# Designing a minibinder against Cx9C motif-containing protein 4

The target is the mitochondrial Cx9C motif-containing protein 4 from Microbotryum, possibly just one domain of it. Its site spans helices and neighboring loops, which a 91-residue minibinder meets with strands and loops.

Target sequence: MAVSDNPPCQSEACAIQDCLMAKNYQETQCQDVIDRLYQCCEKMIKQNGTSTACPKPSVVDRKLREIKERK

Starting binder: DNSSSKYIQKISLEGPSPKKPPKSVTVEHNGKTITVPGSKLTFEVVKFKDHDLVILTFTDPNGNKMEVPVLFIKDKNGKVDDYIPLGLRLN

In silico complex, binder last:
């Protein structure tokens, strides 16, 4: 599903907008959905892929560190 | 239909910004490429802590309203360092 999407991780990107609409654009209530996108993008990068649904690797790395620090 | 996740999207922005409409948006949808000038876009911004959400709305030649939500990613200084088109939505 995720890295096998075309483009990769597109499902996670669409889910962010769906969540924001459902939660009246309250980002904190969609943090898990947003985190899933960055986690999907990490898997794609490890497979040497690219996707319009993913930011550049340096941004993905920063976001993944932020996710770990919240845990 | 608001279930836009199943559409193939190649989405590119000329001059992407959370502060003003882009110069143009190019969308590949159903094998067709549409380029919409910024003058034909409705531009809405929702600001968050680490992101800015931009919703670009336009009408295709058949009168269908289409939306392209774009998530801009900010660093700790508030500077945009990348963006993600979240998909294409049809109304």
């Amino acid at each position: 599903m995720a890295v096998s999407d075309n483009p990769p991780c597109q499902s996670e990107a669409c889910a962010i907008q769906d969540c924001l609409m459902a939660k009246n654009y309250q980002e904190t209530q969609c943090q898990d959905v947003i985190d899933r996108l960055y986690q999907c993008c990490e898997k794609m990068i490890k497979q040497n892929g690219t996707s319009t649904a993913c930011p550049k690797p340096s941004v993905v790395d920063r976001k993944l560190r932020e996710i770990k620090e919240r845990k | 239909d608001n279930s836009s996740s199943k559409y193939i999207q190649k989405i590119s922005l000329e001059g992407p910004s959370p502060k003003k409409p882009p110069k143009s948006v190019t969308v590949e949808h159903n094998g067709k490429t549409i380029t919409v000038p910024g003058s034909k876009l409705t531009f809405e911004v929702v600001k968050f802590k680490d992101h800015d959400l931009v919703i670009l709305t336009f009408t295709d030649p058949n009168g269908n309203k289409m939306e392209v939500p774009v998530l801009f990613i900010k660093d700790k200084n508030g500077k945009v360092d990348d963006y993600i088109p979240l998909g294409l939505r049809l109304n």

All structures and binding effects here are computed, not measured. Each trial makes substitutions in the binder and is compared with the best design so far. Substitutions carry forward only where stated.

## Around target Tyr25 and Glu27

Is His51→Leu/Leu53→Phe/Arg89→Gln a favorable change for binding? No, it is predicted to be unfavorable. Binder Phe53 reaches more of the target, but Leu51 cannot make histidine's hydrogen bonds to target Glu27 and Tyr38, and Gln89 loses the salt bridge to target Asp18. The polar losses may outweigh the added packing.

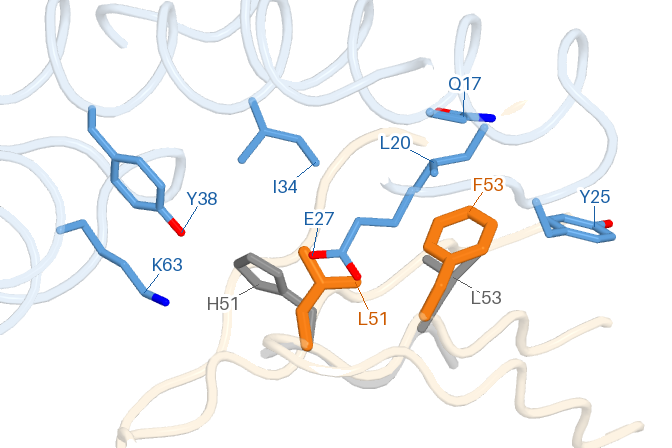
Leu53→Phe and His51→Leu near target Leu20, Tyr25, Glu27 and Tyr38, with old side chains gray, new ones orange and target residues blue. Dashes in these pictures mark polar contacts in a single prediction; the description keeps to bonds found in a majority of the models.

How would Ser3→Leu/His29→Phe/Pro69→Gln change the interaction? It is predicted to strengthen it, and these substitutions carry forward. On strand 6, binder Gln69 keeps proline's packing against target Gln17, and its amide adds a hydrogen bond to target Tyr25. Binder Leu3 only grazes the target and Phe29 makes no lasting contact, while Ser5 newly engages target Gln10 and Ser11. No single substitution can take the credit.

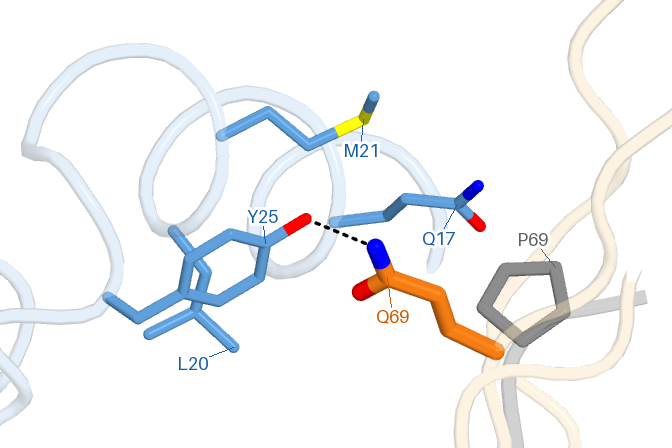
Pro69→Gln with target Gln17, Leu20, Met21 and Tyr25.

## The target helix from Gln10 to Gln17

Is Glu67→Gln/Leu86→Glu likely to make the binder stickier? No, predicted binding is about the same. On strand 7, binder Glu86 gives up leucine's packing against target Ile16 and Gln17 but hydrogen-bonds to target Gln10. Binder Gln67 gains hydrogen bonds to target Gln17, so gains and losses may cancel.

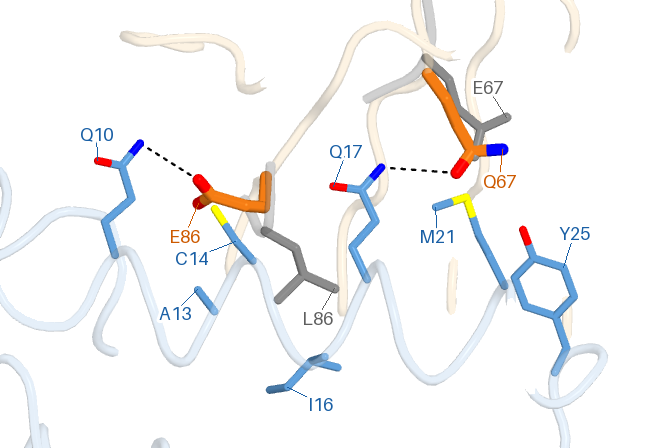
Leu86→Glu and Glu67→Gln with target Gln10, Ala13, Ile16 and Gln17.

Would Ile8→Thr/Phe48→Ala/Leu86→Lys favor binding? No, the prediction is worse. In a binder loop, small Ala48 loses the ring's contacts with target Leu20 and Tyr25, probably leaving them less covered. Binder Lys86 packs much as leucine does but loses its backbone hydrogen bond to target Gln10, while Thr8 gains one.

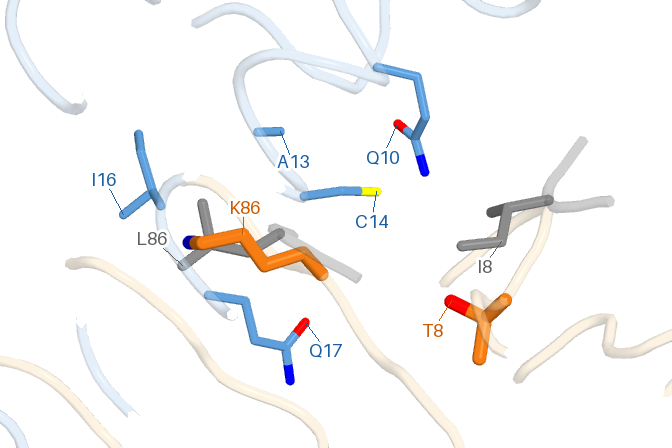
Leu86→Lys and Ile8→Thr with target Gln10, Ala13, Ile16 and Gln17.

What would Ser5→Asn/Gln9→Phe/Leu86→Tyr do to the interaction? It is predicted to weaken it greatly. Binder Asn5 loses serine's hydrogen bond to target Ser11, though Phe9 gains packing on target Gln10. Binder Tyr86 keeps leucine's packing partners, but backbone hydrogen bonds from positions 86 and 87 disappear. The bulky ring may displace the strand.

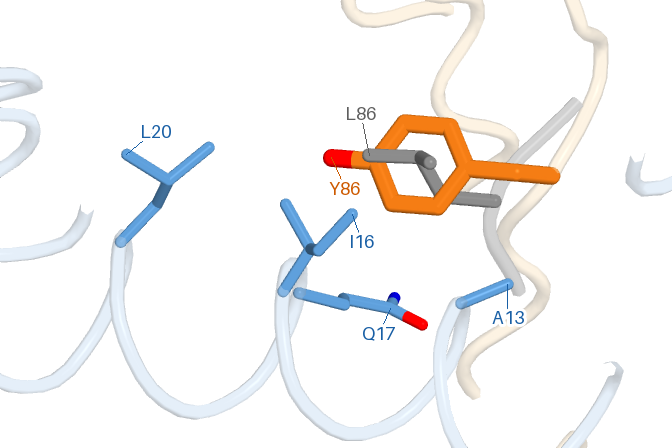
Leu86→Tyr with target Ala13, Ile16, Gln17 and Leu20.

## The target loop at Lys56 and the Tyr25 patch

Should Asp82→Pro/Leu88→Gln make the binder stickier? No, it is predicted to be far less sticky. Binder Asp82 rests on target Pro55 and hydrogen-bonds to the backbone of target Lys56, whereas Pro82 touches only target Val59. Proline lacks a backbone NH and may also distort strand 7. Binder Gln88 loses only a faint contact.

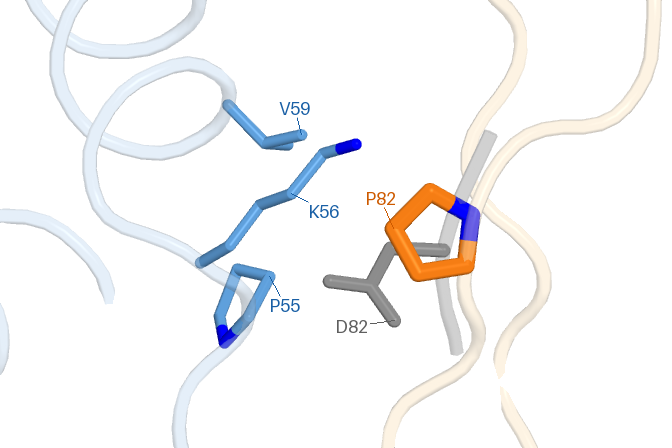
Asp82→Pro with target Pro55, Lys56 and Val59.

Does Ile11→Lys/Asp50→Arg/Leu53→Phe count as favorable? No, computed binding is weaker. Binder Arg50 removes a like-charge pairing with target Glu66, and Lys11 makes no lasting contact. On strand 5, Phe53 keeps target Leu20 but loses Tyr25. Both trials with this ring fare worse despite different contacts, hinting that leucine fits better.

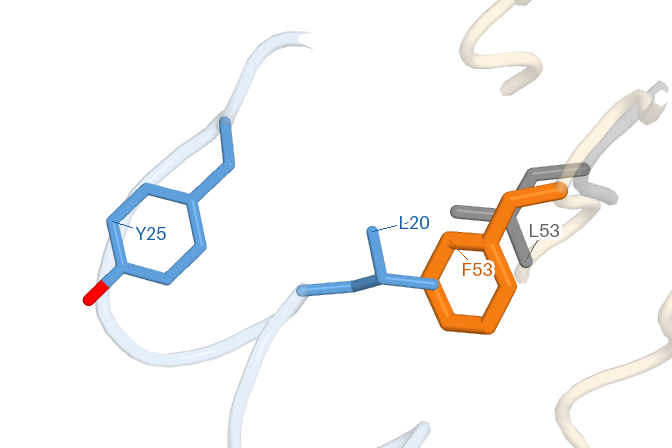
Leu53→Phe with target Leu20 and Tyr25.

How would Ile8→His/Phe48→Ile affect the interaction? It is expected to weaken it. Binder His8 shifts from target Gln10 to Asn6. Like alanine earlier, Ile48 retains target Glu27 but loses Leu20 and Tyr25, suggesting that this patch needs the reach of an aromatic ring.

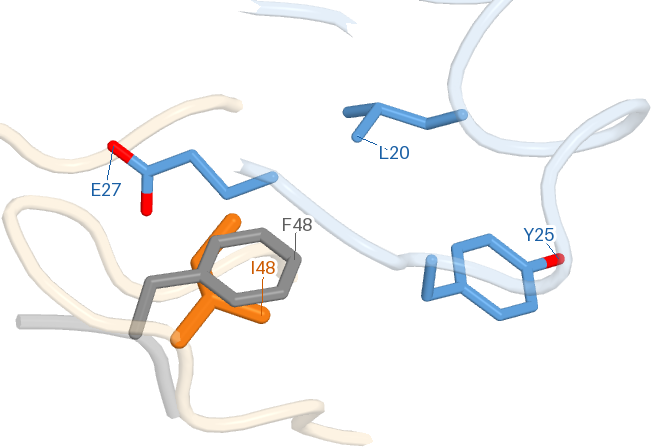
Phe48→Ile with target Leu20, Tyr25 and Glu27.

Is Leu3→Tyr/Ile8→Leu/Gln69→Met likely to add stickiness? No, the prediction is essentially unchanged. Binder Tyr3 makes no lasting contact, and Leu8 still lies against target Gln10. Binder Met69 trades the hydrogen bond to target Tyr25 for broader packing across Gln17, Leu20, Met21 and Tyr25, apparently an even exchange.

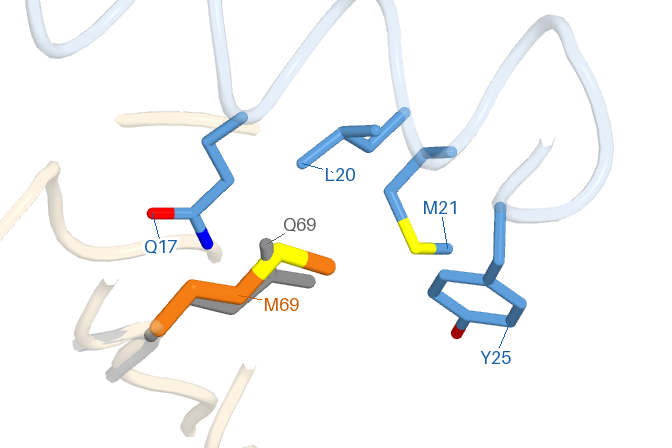
Gln69→Met with target Gln17, Leu20, Met21 and Tyr25.

## Binder strands 5 and 7

Is Ser5→Leu/Ile84→Phe a favorable change? Yes, binding is predicted to improve, and both substitutions carry forward. Binder Phe84 keeps isoleucine's contacts with target Leu37, Ala53 and Pro55 and also reaches Ile16 and Tyr38, plausibly filling a hydrophobic pocket. Binder Leu5 moves from target Gln10 and Ser11 to Cys14 and Gln17, while Tyr7 settles against the vacated surface. Either substitution, or both, could be responsible.

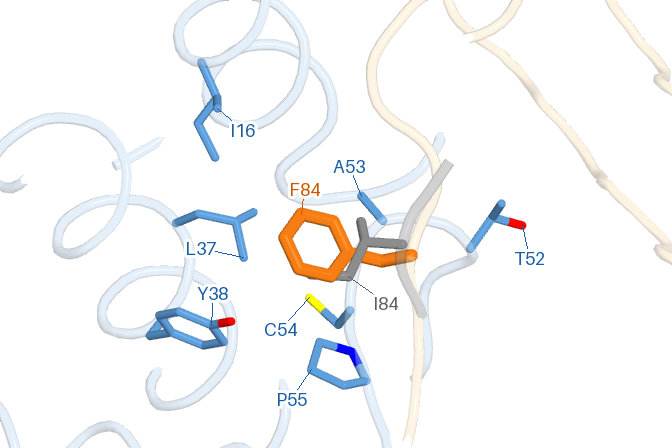
Ile84→Phe with target Ile16, Leu37, Tyr38, Ala53 and Pro55.

How would Ile55→Val/Arg89→Ile alter the interaction? It is predicted to weaken it sharply. Binder Val55, a carbon shorter, no longer reaches target Tyr25, and Leu5 leaves target Gln17. Binder Ile89 packs against target Gln17 and Met21 where arginine only brushes Met21, but this apparently does not compensate.

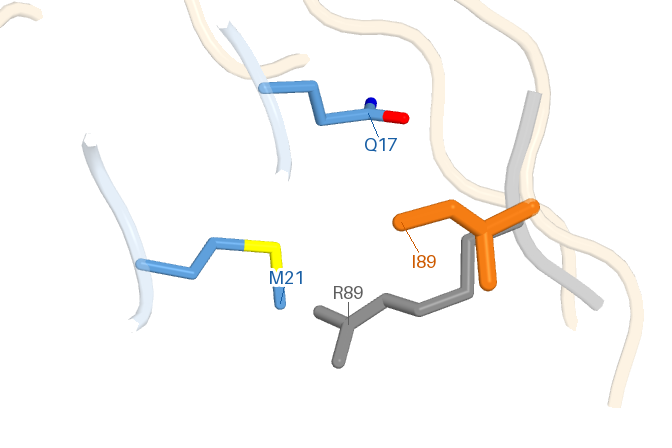
Arg89→Ile with target Gln17 and Met21.

Would Phe84→Trp/Leu86→Val make the binder stickier? No, predicted binding is far weaker. Binder Trp84 gains a hydrogen bond to the backbone of target Ala53 but loses target Ile16. Shorter Val86 also loses Ile16, along with the backbone hydrogen bond to target Gln10. Together they seem to loosen strand 7's hold on the helix.

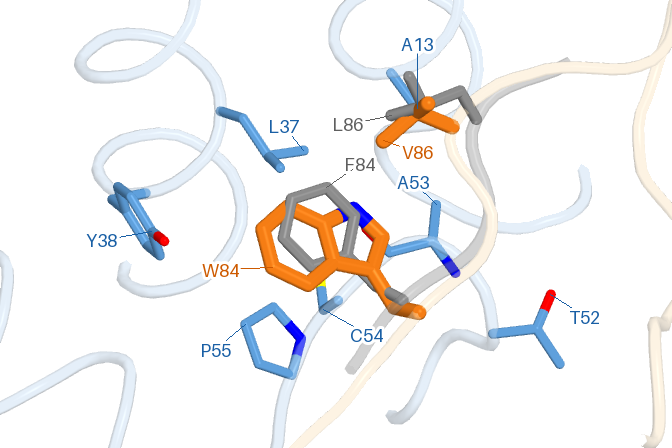
Phe84→Trp and Leu86→Val with target Ala13, Leu37, Tyr38, Ala53 and Pro55.

Does Ile8→Val/Asp81→Ala/Leu86→Gly favor binding? No, it is predicted to be strongly unfavorable. Binder Gly86 keeps its backbone hydrogen bond but has no side chain to cover target Ala13, Ile16 and Gln17. Binder Ala81 loses the salt bridge to target Arg62, and Val8 loses a backbone hydrogen bond to target Gln10. Each loss could contribute.

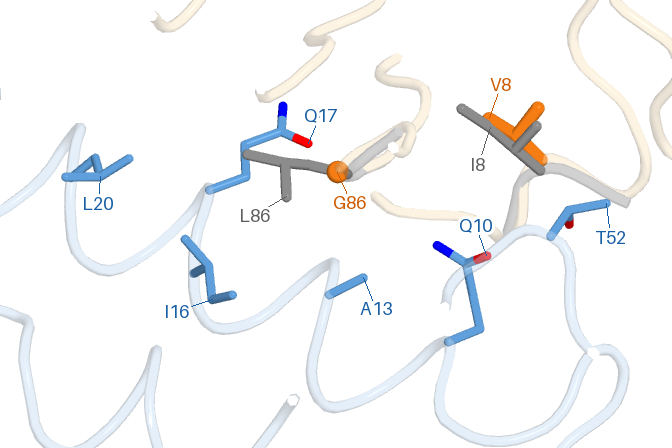
Leu86→Gly and Ile8→Val with target Gln10, Ala13, Ile16 and Gln17.

What would Leu53→Ile/Glu67→Asp/Arg89→Ile do to the interaction? The computed effect is a large weakening. Binder Ile53 still meets target Leu20 and Tyr25, Asp67 loses only a faint contact, and Ile89 again adds packing. Binder Phe48 slips off target Leu20, but the contacts do not explain so large a drop.

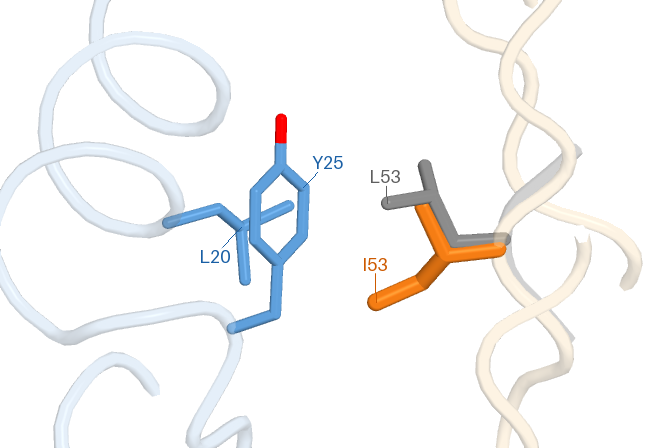
Leu53→Ile with target Leu20 and Tyr25.

Is Lys49→Met/Phe84→Trp likely to tighten binding? No, it is predicted to loosen it greatly. Binder Met49, like lysine, only skims target Glu27. Binder Trp84 again bonds to the backbone of target Ala53 and loses Ile16, while Leu5 and Tyr7 shed contacts. The repeated result suggests that tryptophan is too large to sit as phenylalanine does.

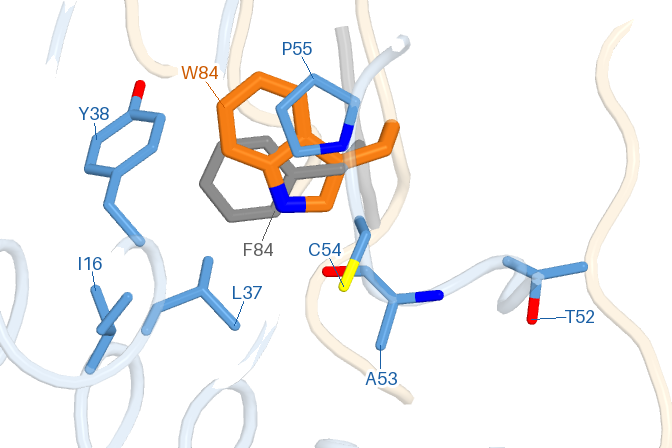
Phe84→Trp with target Ile16, Leu37, Tyr38, Ala53 and Pro55.

## The rim and the binder's N-terminal loop

Would Glu67→Gln/Asp75→Gly/Tyr83→Thr be favorable? No, predicted binding declines. Binder Gln67 makes no lasting contact this time, position 75 only grazes target Arg62 either way, and position 83 has no steady partner. The contacts offer no explanation, though glycine might destabilize strand 6.

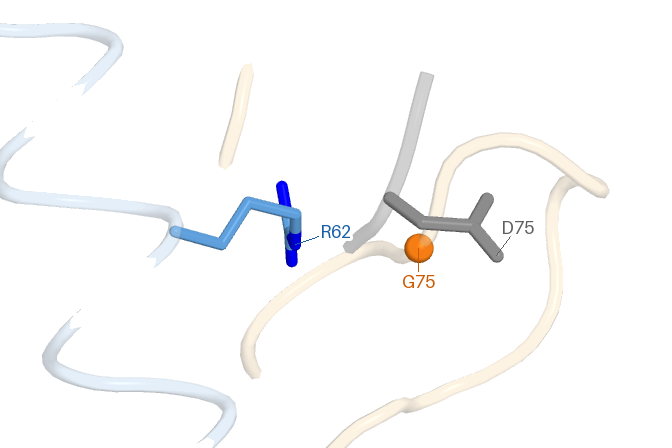
Asp75→Gly with target Arg62.

How would Tyr7→Lys/His51→Ser/Asp81→Val change the interaction? It is expected to weaken it. Binder Lys7 loses the ring's broad packing over target Asp5, Gln10, Ser11 and Cys14. Binder Ser51, probably too short, loses the hydrogen bonds to target Glu27 and Tyr38, and uncharged Val81 cannot pair with target Arg62.

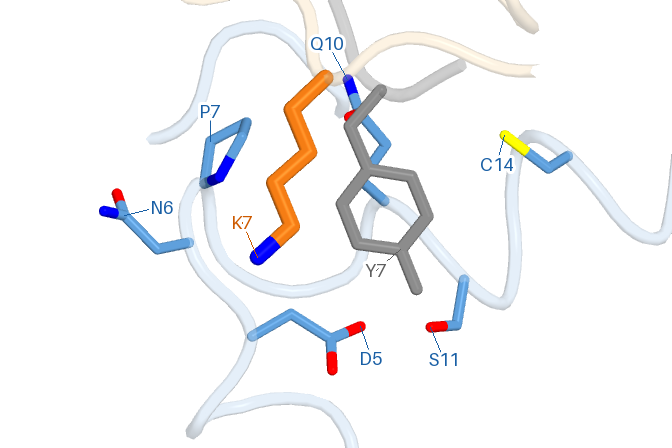
Tyr7→Lys with target Asp5, Gln10, Ser11 and Cys14.

Should His51→Met/Tyr83→Lys make the binder stickier? No, it is predicted to be less sticky. Binder position 83 stays off the target. Met51 rests against target Glu27 without histidine's hydrogen bonds, and binder Ile73 and Phe84 lose some packing. Every replacement tried for His51 loses those bonds, which suggests they matter.

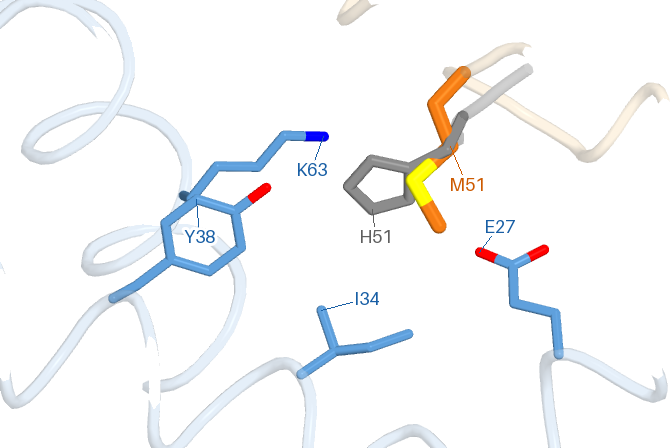
His51→Met with target Glu27, Ile34, Tyr38 and Lys63.

Is Tyr7→Trp/Ile8→Lys/Leu86→Met a favorable change? No, predicted binding is much weaker. Binder Met86 preserves leucine's contacts, but Trp7 loses its hold on the target and Lys8 loses the backbone hydrogen bond to target Gln10. Binder Gln9 also loses its hydrogen bonds, so a loosened N-terminal segment is a plausible cause.

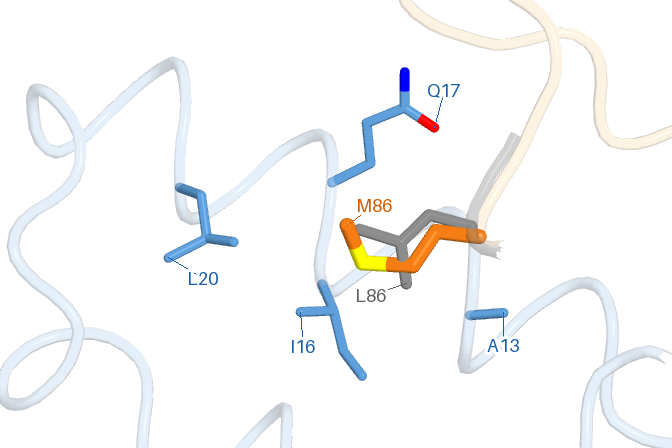
Leu86→Met with target Ala13, Ile16, Gln17 and Leu20.

## What this target wants from a binder

The best design overall carries Ser3→Leu/Ser5→Leu/His29→Phe/Pro69→Gln/Ile84→Phe. It is predicted to bind far better than the starting design, with a confidently modeled interface.

Final binder: DNLSLKYIQKISLEGPSPKKPPKSVTVEFNGKTITVPGSKLTFEVVKFKDHDLVILTFTDPNGNKMEVQVLFIKDKNGKVDDYFPLGLRLN

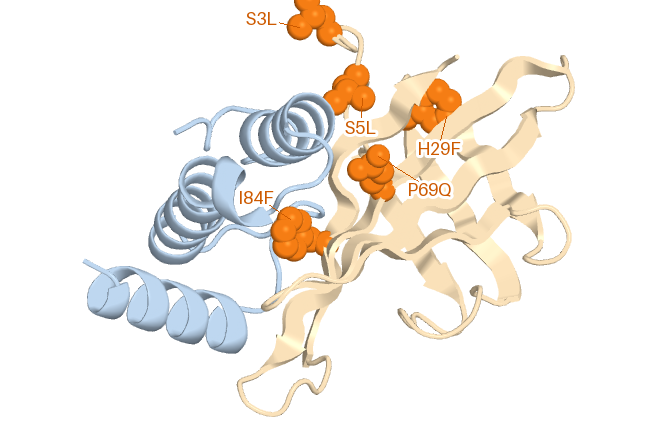
The final complex, with the target pale blue, the binder pale orange and side chains that differ from the start as orange spheres.

Because substitutions came in groups, preferences at single positions are inferences. The predictions favor well-fitted hydrophobic side chains: binder Phe84 in the pocket lined by target Ile16, Leu37, Tyr38, Ala53 and Pro55, and binder Phe48, Leu53 and Ile55 around target Tyr25. Along the target's Gln10 to Gln17 helix, they favor binder Leu5, Tyr7 and Leu86, although Glu86 is tolerated alongside Gln67.

They also favor keeping the polar anchors: binder His51 to target Glu27 and Tyr38, binder Asp81 to target Arg62, and binder Asp82 to the backbone of target Lys56. Binder position 69 appears to accept either glutamine or methionine.

The predictions argue against tryptophan at binder positions 7 and 84, proline at 82, isoleucine at 89, smaller side chains at 48 and 55, and glycine, valine or tyrosine at 86. Added bulk or hydrophobicity appears useful only when it fits without displacing the contacts around it.